# Mutating a nanobody against myoferlin

Myoferlin target: GSSGSSGMLRVIVESASNIPKTKFGKPDPIVSVIFKDEKKKTKKVDNELNPVWNEILEFDLRGIPLDFSSSLGIIVKDFETIGQNKLIGTATVALKDLTGDQSRSLPYKLISLLNEKGQDTGATIDLVIGYDPPSGPSSG

Starting nanobody (both chains numbered sequentially, without an antibody scheme): QVQLVESGGGLVQPGRSLRLSCAASGYTIGDKMMAWYRQAPGKQRELVASIFGRSITLYADSVKGRFTISRDNGKNTVYLQMNSLKPEDTAVYYCNVVHEGYWGQGTQVTVSS

Here is the predicted structure of the unmutated complex.
């Protein structure tokens, strides 16, 4: 409100590497980033096993700082013009290294993607995650 | 030190419901990605449902519309509500903290007439 900022979590979705081919060729990868009850996503990149997005996705922290259990969910799917998008892989990113009362930004490189069987796909994703803590009245 | 304990499995007739629970100890599940997997005899383990953060979910096509994953962070527990059960749902169901590699021992679900 008038006494401070609500805080921000900024996720730069840079790129992925070694996305597996589909039976129909190269996928059109889209990334969804999930924080709590919000999901934000990139645009697709057509026909690419090593896509580059360099897209910024921002999450309002609504006055609640990150804690040691905070994490992001990552879902990478192949865009389908007809039918539902197909899962390529998922990942989780722990945010504990960003916690504290100072703004900071850290690279998260070569994050492994797991397929629908829980197996490492060999694909990785690179992110940069920035955190601006909430500010304002606090008891603790 | 981390322990995930699944419960709620059993033998039921087709069309019935079960609710599985996965209680975590030694680990705070918080907003972490949690998943249920299942493995039927002679088959590879497959993802059933995932929950990201508080409420964002992903379901296998075979269970979509019938199963619901949820969490209760106050009880450090993840749930799988399984409705309209079919014989094809017969499997051992495992709870998992995705990317951390923590797995429960599993709970058997058997659906037969």
């Amino acid at each position: 409100g008038s006494s401070g900022s609500s805080g921000m979590l900024r996720v730069i979705v840079e790129s992925a590497s070694n996305i597996p081919k589909t039976k129909f060729g190269k996928p059109d990868p889209i990334v969804s980033v999930i924080f709590k009850d919000e999901k934000k996503k990139t645009k697709k990149v057509d026909n690419e096993l090593n896509p580059v997005w360099n897209e910024i996705l921002e999450f309002d922290l609504r006055g609640i700082p990150l804690d040691f259990s905070s994490s992001l969910g990552i879902i990478v799917k192949d865009f389908e013009t007809i039918g539902q998008n197909k899962l390529i892989g998922t990942a989780t990113v722990a945010l504990k290294d960003l916690t504290g009362d100072q703004s900071r930004s850290l690279p998260y490189k070569l994050i492994s993607l797991l397929n629908e069987k829980g197996q490492d796909t060999g694909a990785t994703i690179d992110l940069v995650i920035g955190y601006d803590p909430p500010s304002g009245p606090s008891s603790g | 030190q981390v322990q995930l304990v699944e419960s709620g499995g059993g033998l039921v007739q087709p069309g019935r419901s079960l609710r599985l629970s996965c209680a975590a100890s030694g680990y705070t599940i918080g907003d972490k990605m949690m998943a249920w997997y299942r493995q039927a005899p002679g088959k590879q383990r497959e993802l059933v449902a995932s929950i990201f953060g508080r409420s964002i979910t992903l379901y296998a096509d075979s269970v979509k519309g019938r199963f619901t994953i949820s969490r209760d962070n106050g009880k450090n527990t993840v749930y799988l509500q399984m409705n309209s059960l079919k014989p094809e749902d017969t499997a051992v169901y495992y709870c998992n903290v995705v990317h951390e590699g923590y797995w429960g021992q599993g709970t058997q679900v058997t659906v037969s007439s």

All structures and binding effects described here are predicted by computation, not measured.

## 1. How does I56Y/L58M/H99Q compare with the start?

It ranks about level, so the start remains the template, the best design so far. In the binder's CDR2, Tyr56 keeps isoleucine's contacts with target Ile34 and Lys39 and adds Ile75, while Met58 trades Leu87 for Ile75. In CDR3, Gln99 adds a hydrogen bond to the target's Thr92 backbone. Gains and losses may be canceling.

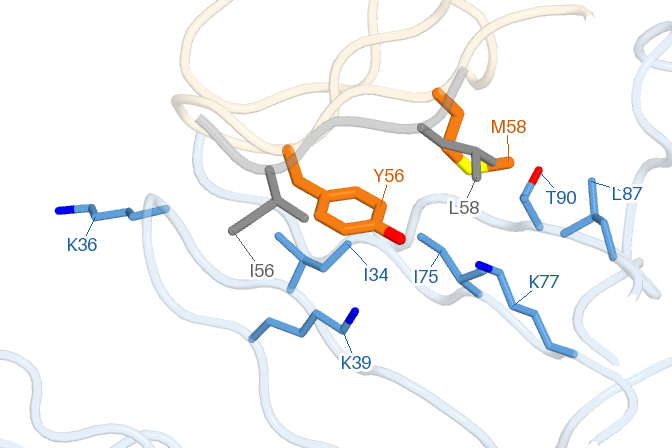
I56Y and L58M near target Ile34, Lys39, Ile75 and Leu87, with old side chains gray, new ones orange and target residues blue. Dashes in these pictures mark polar contacts in a single prediction; the text goes by what most predictions agree on, which may be fewer bonds.

## 2. What does V98E do in CDR3?

The calculation favors it, and it becomes the template. Binder Val98 only grazes target Thr92 and Leu114, and Glu98 does likewise while also brushing Thr90. A polar side chain may suit the neighboring threonines, but such light contacts do not explain the gain.

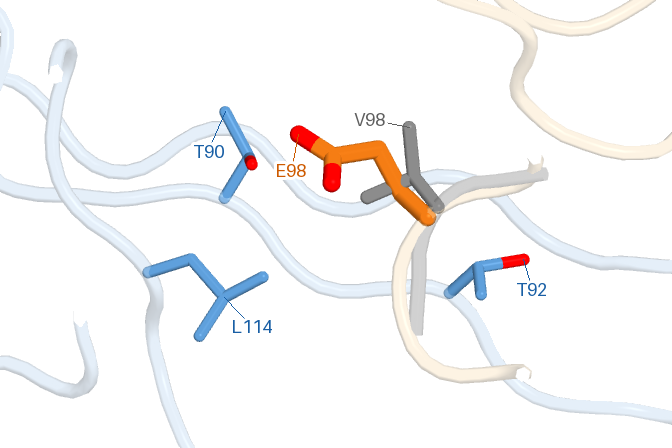
V98E beside target Thr90, Thr92 and Leu114.

## 3. How does L58Y/E98V/E100K fare?

It ranks far lower, with no reliable binding mode predicted. The binder swaps the leucine resting on target Leu87 for a bulky ring, undoes the favored Glu98, and reverses the charge at position 100, which has no stable target contact. Their separate effects are unknown.

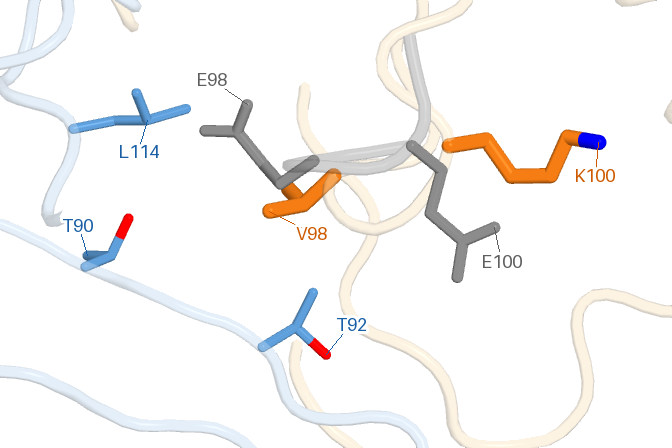
E98V and E100K, overlaid on the template's pose, near target Thr90, Thr92 and Leu114.

## 4. What happens with I56F?

This mutation is disfavored. Binder Phe56 keeps isoleucine's contacts with target Ile34 and Lys39 and extends to Asp37 and Glu38. Those acidic residues may offer a nonpolar ring little, and touching more of the target does not by itself improve a design.

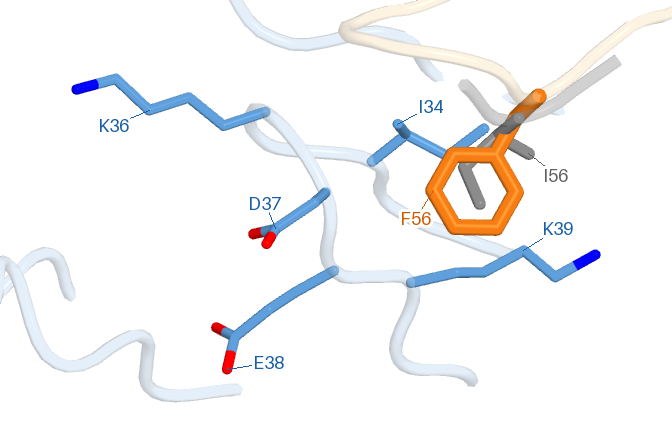
I56F among target Ile34, Asp37, Glu38 and Lys39.

## 5. What is the effect of L58A?

The design falls far below the template and can no longer be placed confidently on the target. Binder Leu58 lies against target Leu87, a hydrophobic pairing that alanine's methyl group is probably too short to maintain.

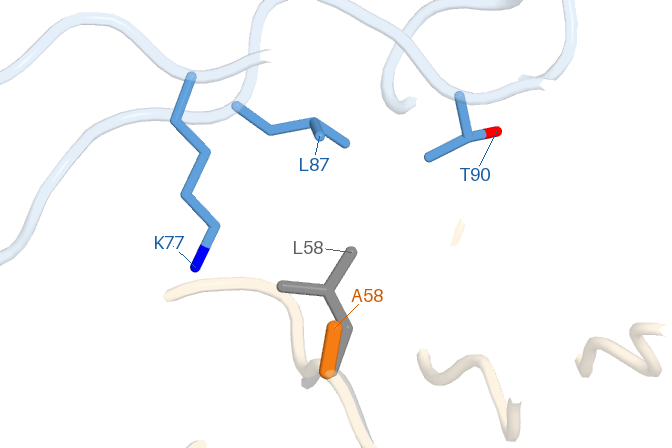
L58A near target Lys77, Leu87 and Thr90.

## 6. Where does K32F/I56F/H99S rank?

It ranks higher, and all three mutations enter the template. In the binder's CDR1, Lys32 only skims target Phe68, Ser69 and Ser71, whereas Phe32 settles against Ser69, Ser71 and Ala94. Neighboring Asp31 gains a backbone hydrogen bond with target Ser69.

Binder Phe56 makes the same contacts as in trial 4. Ser99 keeps only target Thr92, giving up histidine's packing against Ala91, Ser112 and Leu114 and its hydrogen bonds to the Thr90 and Ser112 backbones. Since I56F alone is disfavored, the benefit probably comes from the other mutations or the combination.

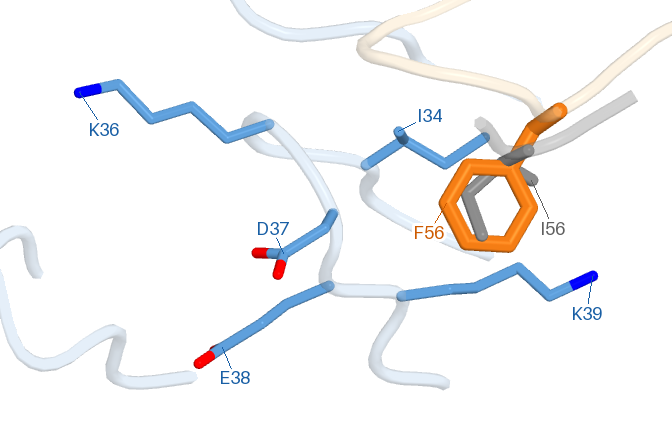
I56F beside target Ile34, Asp37, Glu38 and Lys39.

## 7. What comes of D31K/S99A/E100D?

The calculation strongly disfavors it and finds no dependable pose. Binder Asp31 touches target Lys36 and hydrogen-bonds with Ser69 and Ser71, so a lysine here could bring like charges together. However, Ala99 also removes a hydroxyl beside target Thr92, and Asp100 shortens a side chain near Lys96, leaving the cause open.

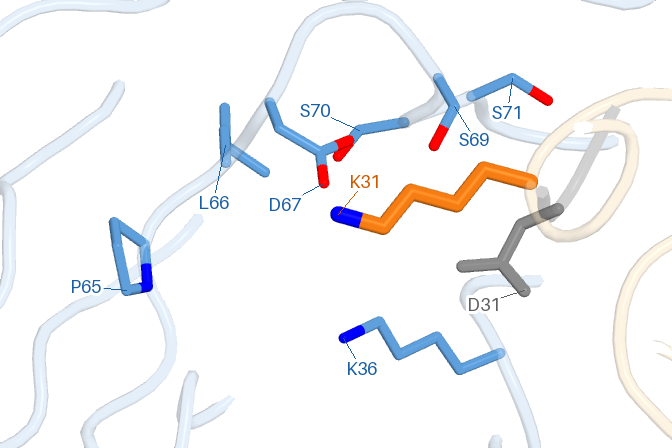
D31K, overlaid on the template's pose, near target Lys36, Ser69 and Ser71.

## 8. How does L58T compare?

It ranks much lower. Binder Leu58 now spans target Ile75 and Leu87, but Thr58 reaches only Ile75, and binder Phe32 also loses target Ser71 and Ala94. Together with L58A, this suggests that the patch needs a longer nonpolar side chain. Methionine, tolerated within trial 1, fits that reading even though it misses Leu87.

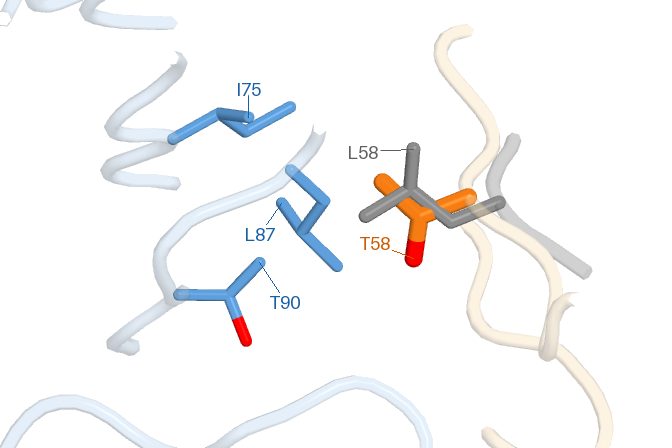
L58T beside target Ile75, Leu87 and Thr90.

## 9. What does F32K change?

Restoring lysine is heavily disfavored. Binder Lys32 keeps target Ser69 but loses Ser71 and Ala94. The backbone bond from binder Asp31 to target Ser69 also disappears, as does Leu58's contact with target Leu87. This single mutation shows that Phe32 matters in this template, perhaps because a rigid ring seats CDR1 better than a flexible, charged chain.

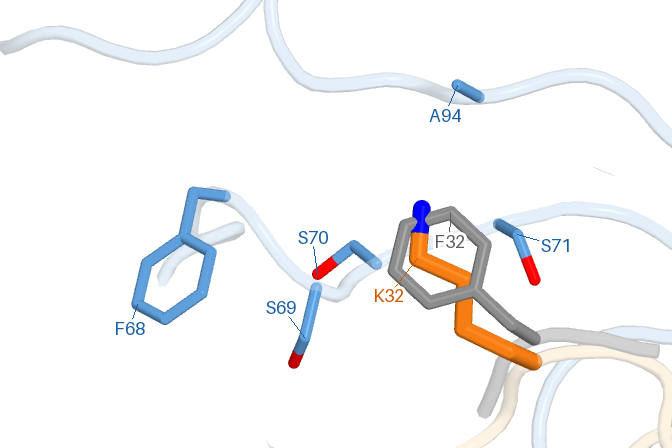
F32K near target Ser69, Ser71 and Ala94.

## 10. How does D31L/R54S/F56M perform?

It drops far down the ranking, and its placement is uncertain. The binder loses the Asp31 acid near target Lys36, the long Arg54 side chain along Lys36 and Asp37, and the Phe56 ring over Ile34 and Asp37 to Lys39. All three touch the same stretch of target, so none can be singled out.

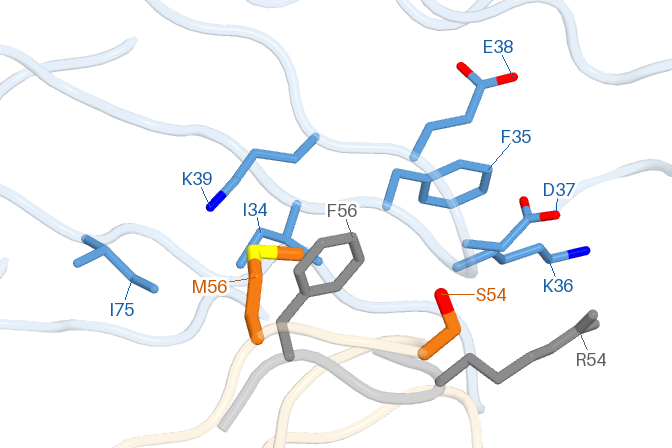
F56M and R54S, overlaid on the template's pose, near target Ile34, Lys36, Asp37 and Lys39.

## 11. What does the calculation make of F56W?

It disfavors the larger ring. Binder Trp56 keeps target Ile34 and Lys39 but loses Asp37 and Glu38, and nearby Arg54 also leaves target Asp37. Tryptophan's bulk may shift CDR2. The design ranks lower despite a new salt bridge between binder Asp31 and target Lys36.

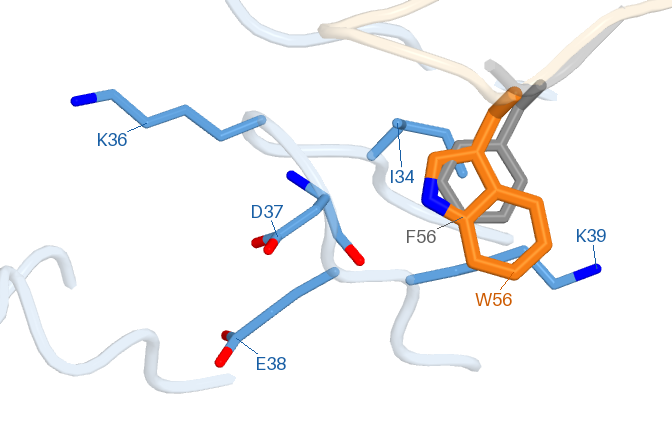
F56W beside target Ile34, Asp37, Glu38 and Lys39.

## 12. What follows from D31I/G53E/F56Y?

The variant is strongly disfavored and yields no trustworthy complex. Binder Ile31 removes the acid near target Lys36, Glu53 adds a charged side chain where glycine barely meets Ile34 and Lys36, and Tyr56 adds a hydroxyl to the ring. Crowding at position 53 is plausible but not tested separately.

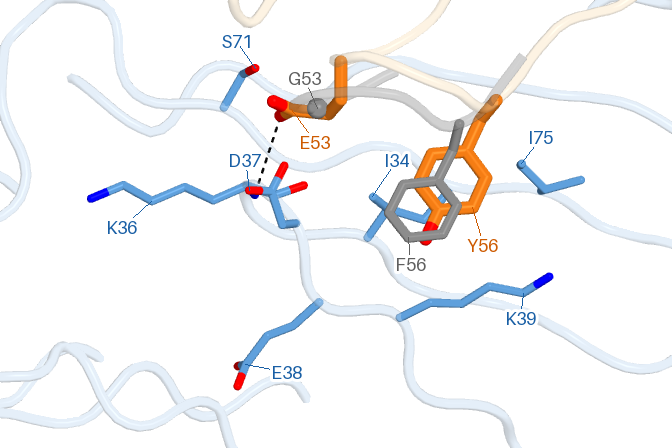
F56Y and G53E, overlaid on the template's pose, near target Ile34, Lys36 and Lys39.

## 13. How does S99D affect the ranking?

It leaves it essentially unchanged, and the template keeps Ser99. Binder Asp99 still rests on target Thr92 and adds hydrogen bonds to it and Ser71, while binder Asp31 forms a salt bridge with target Lys36. The cost of stripping water from charged groups may offset these new bonds.

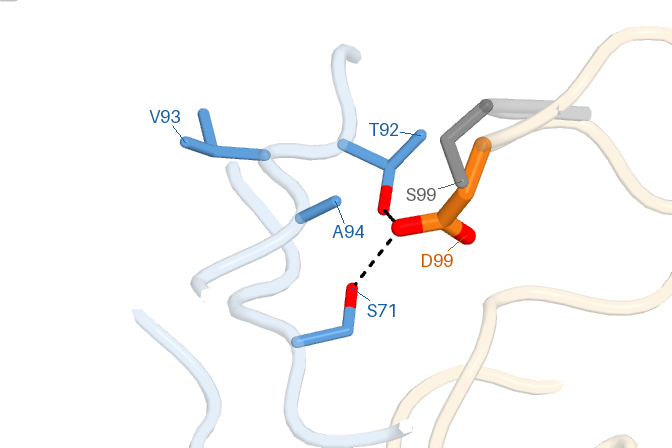
S99D near target Ser71 and Thr92.

## 14. What happens with Y27M in CDR1?

It ranks far higher and becomes the template. Neither tyrosine nor methionine at binder position 27 touches the target consistently. Elsewhere, binder Asp31 gains the salt bridge to target Lys36 and a contact with Ser70, while Phe32 loses target Ser71 and Ala94, and Ser99 loses Thr92.

Methionine may let CDR1 settle differently. The contacts do not account for so large a gain, since the same salt bridge appears in trials 11 and 13 without improvement.

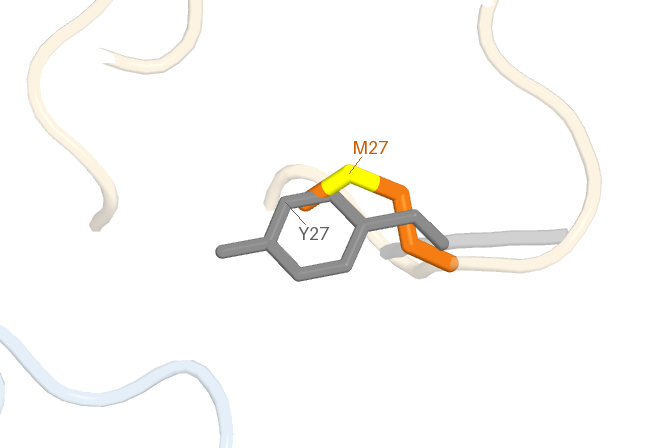
Y27M, with no target residue close enough to be drawn.

## 15. How does F56W fare alongside Met27?

It again ranks lower. Binder Trp56 loses target Glu38 but keeps Ile34, Asp37 and Lys39, and hydrogen-bonds to the Lys36 backbone. Meanwhile, binder Phe52 leaves target Ile75 and Thr90 for Ser71 and Leu72. As before, the larger ring seems to disturb its CDR2 neighbors.

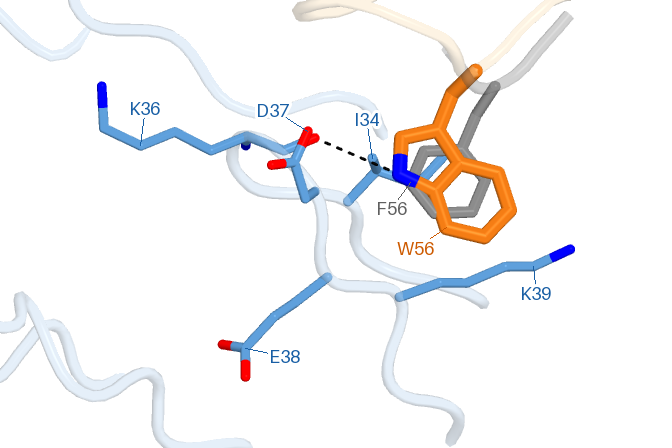
F56W among target Ile34, Lys36, Asp37, Glu38 and Lys39.

## 16. Where does F32M/F52N/R54F land?

It ranks far lower, with no convincing pose. Binder Met32 replaces the ring on target Ser69, and Phe54 replaces the arginine beside Lys36 and Asp37. Asn52 puts a small polar group where phenylalanine covers target Ile34, Gly73, Ile75 and Thr90. Losing that largely hydrophobic contact is a likely cost, though it is not isolated.

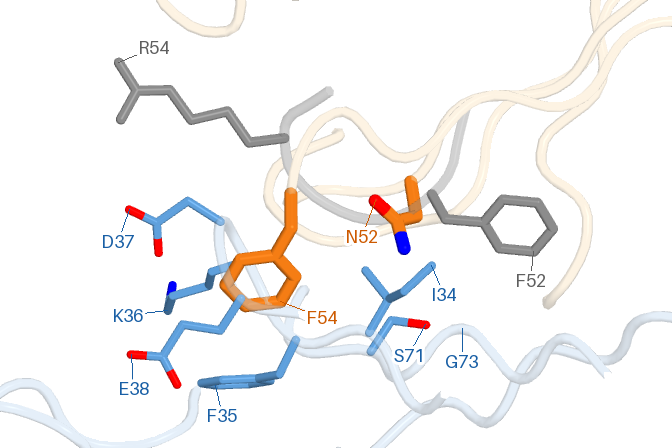
R54F and F52N, overlaid on the template's pose, near target Ile34, Lys36, Asp37 and Gly73.

## What does this target want from a binder?

The best design comes from trial 14 and carries Y27M/K32F/I56F/V98E/H99S. It ranks far above the start, with a confidently predicted interface.

Final nanobody: QVQLVESGGGLVQPGRSLRLSCAASGMTIGDFMMAWYRQAPGKQRELVASIFGRSFTLYADSVKGRFTISRDNGKNTVYLQMNSLKPEDTAVYYCNVESEGYWGQGTQVTVSS

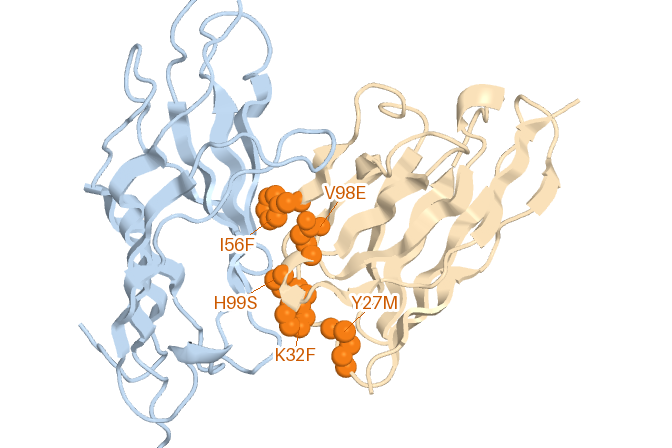
The final complex, with the target pale blue, the binder pale orange and side chains that differ from the start as orange spheres.

The predictions favor hydrophobic cover for the target's strands, with binder Phe52 over Ile34, Gly73, Ile75 and Thr90, and Leu58 on Ile75 and Leu87. Binder Phe56 lies across target Ile34 and Asp37 to Lys39, though it is favored only in combination. In CDR1, they prefer Phe32 against target Ser69 and, apparently indirectly, Met27.

Around this core, binder Asp31 and Glu100 form salt bridges with target Lys36 and Lys96, and Met33 and the favored Glu98 rest on target Thr92. Backbone hydrogen bonds join binder Asp31, Arg54 and framework Leu47 to target Ser69, Lys36 and Lys117, respectively. Position 99 accepts serine or aspartate.

The calculation disfavors alanine or threonine at binder position 58, tryptophan at 56 and a return to lysine at 32. Every variant replacing Asp31, Phe52, Gly53, Arg54 or Glu100 also ranks far lower, but each carries several mutations, so the case for keeping those residues is less certain.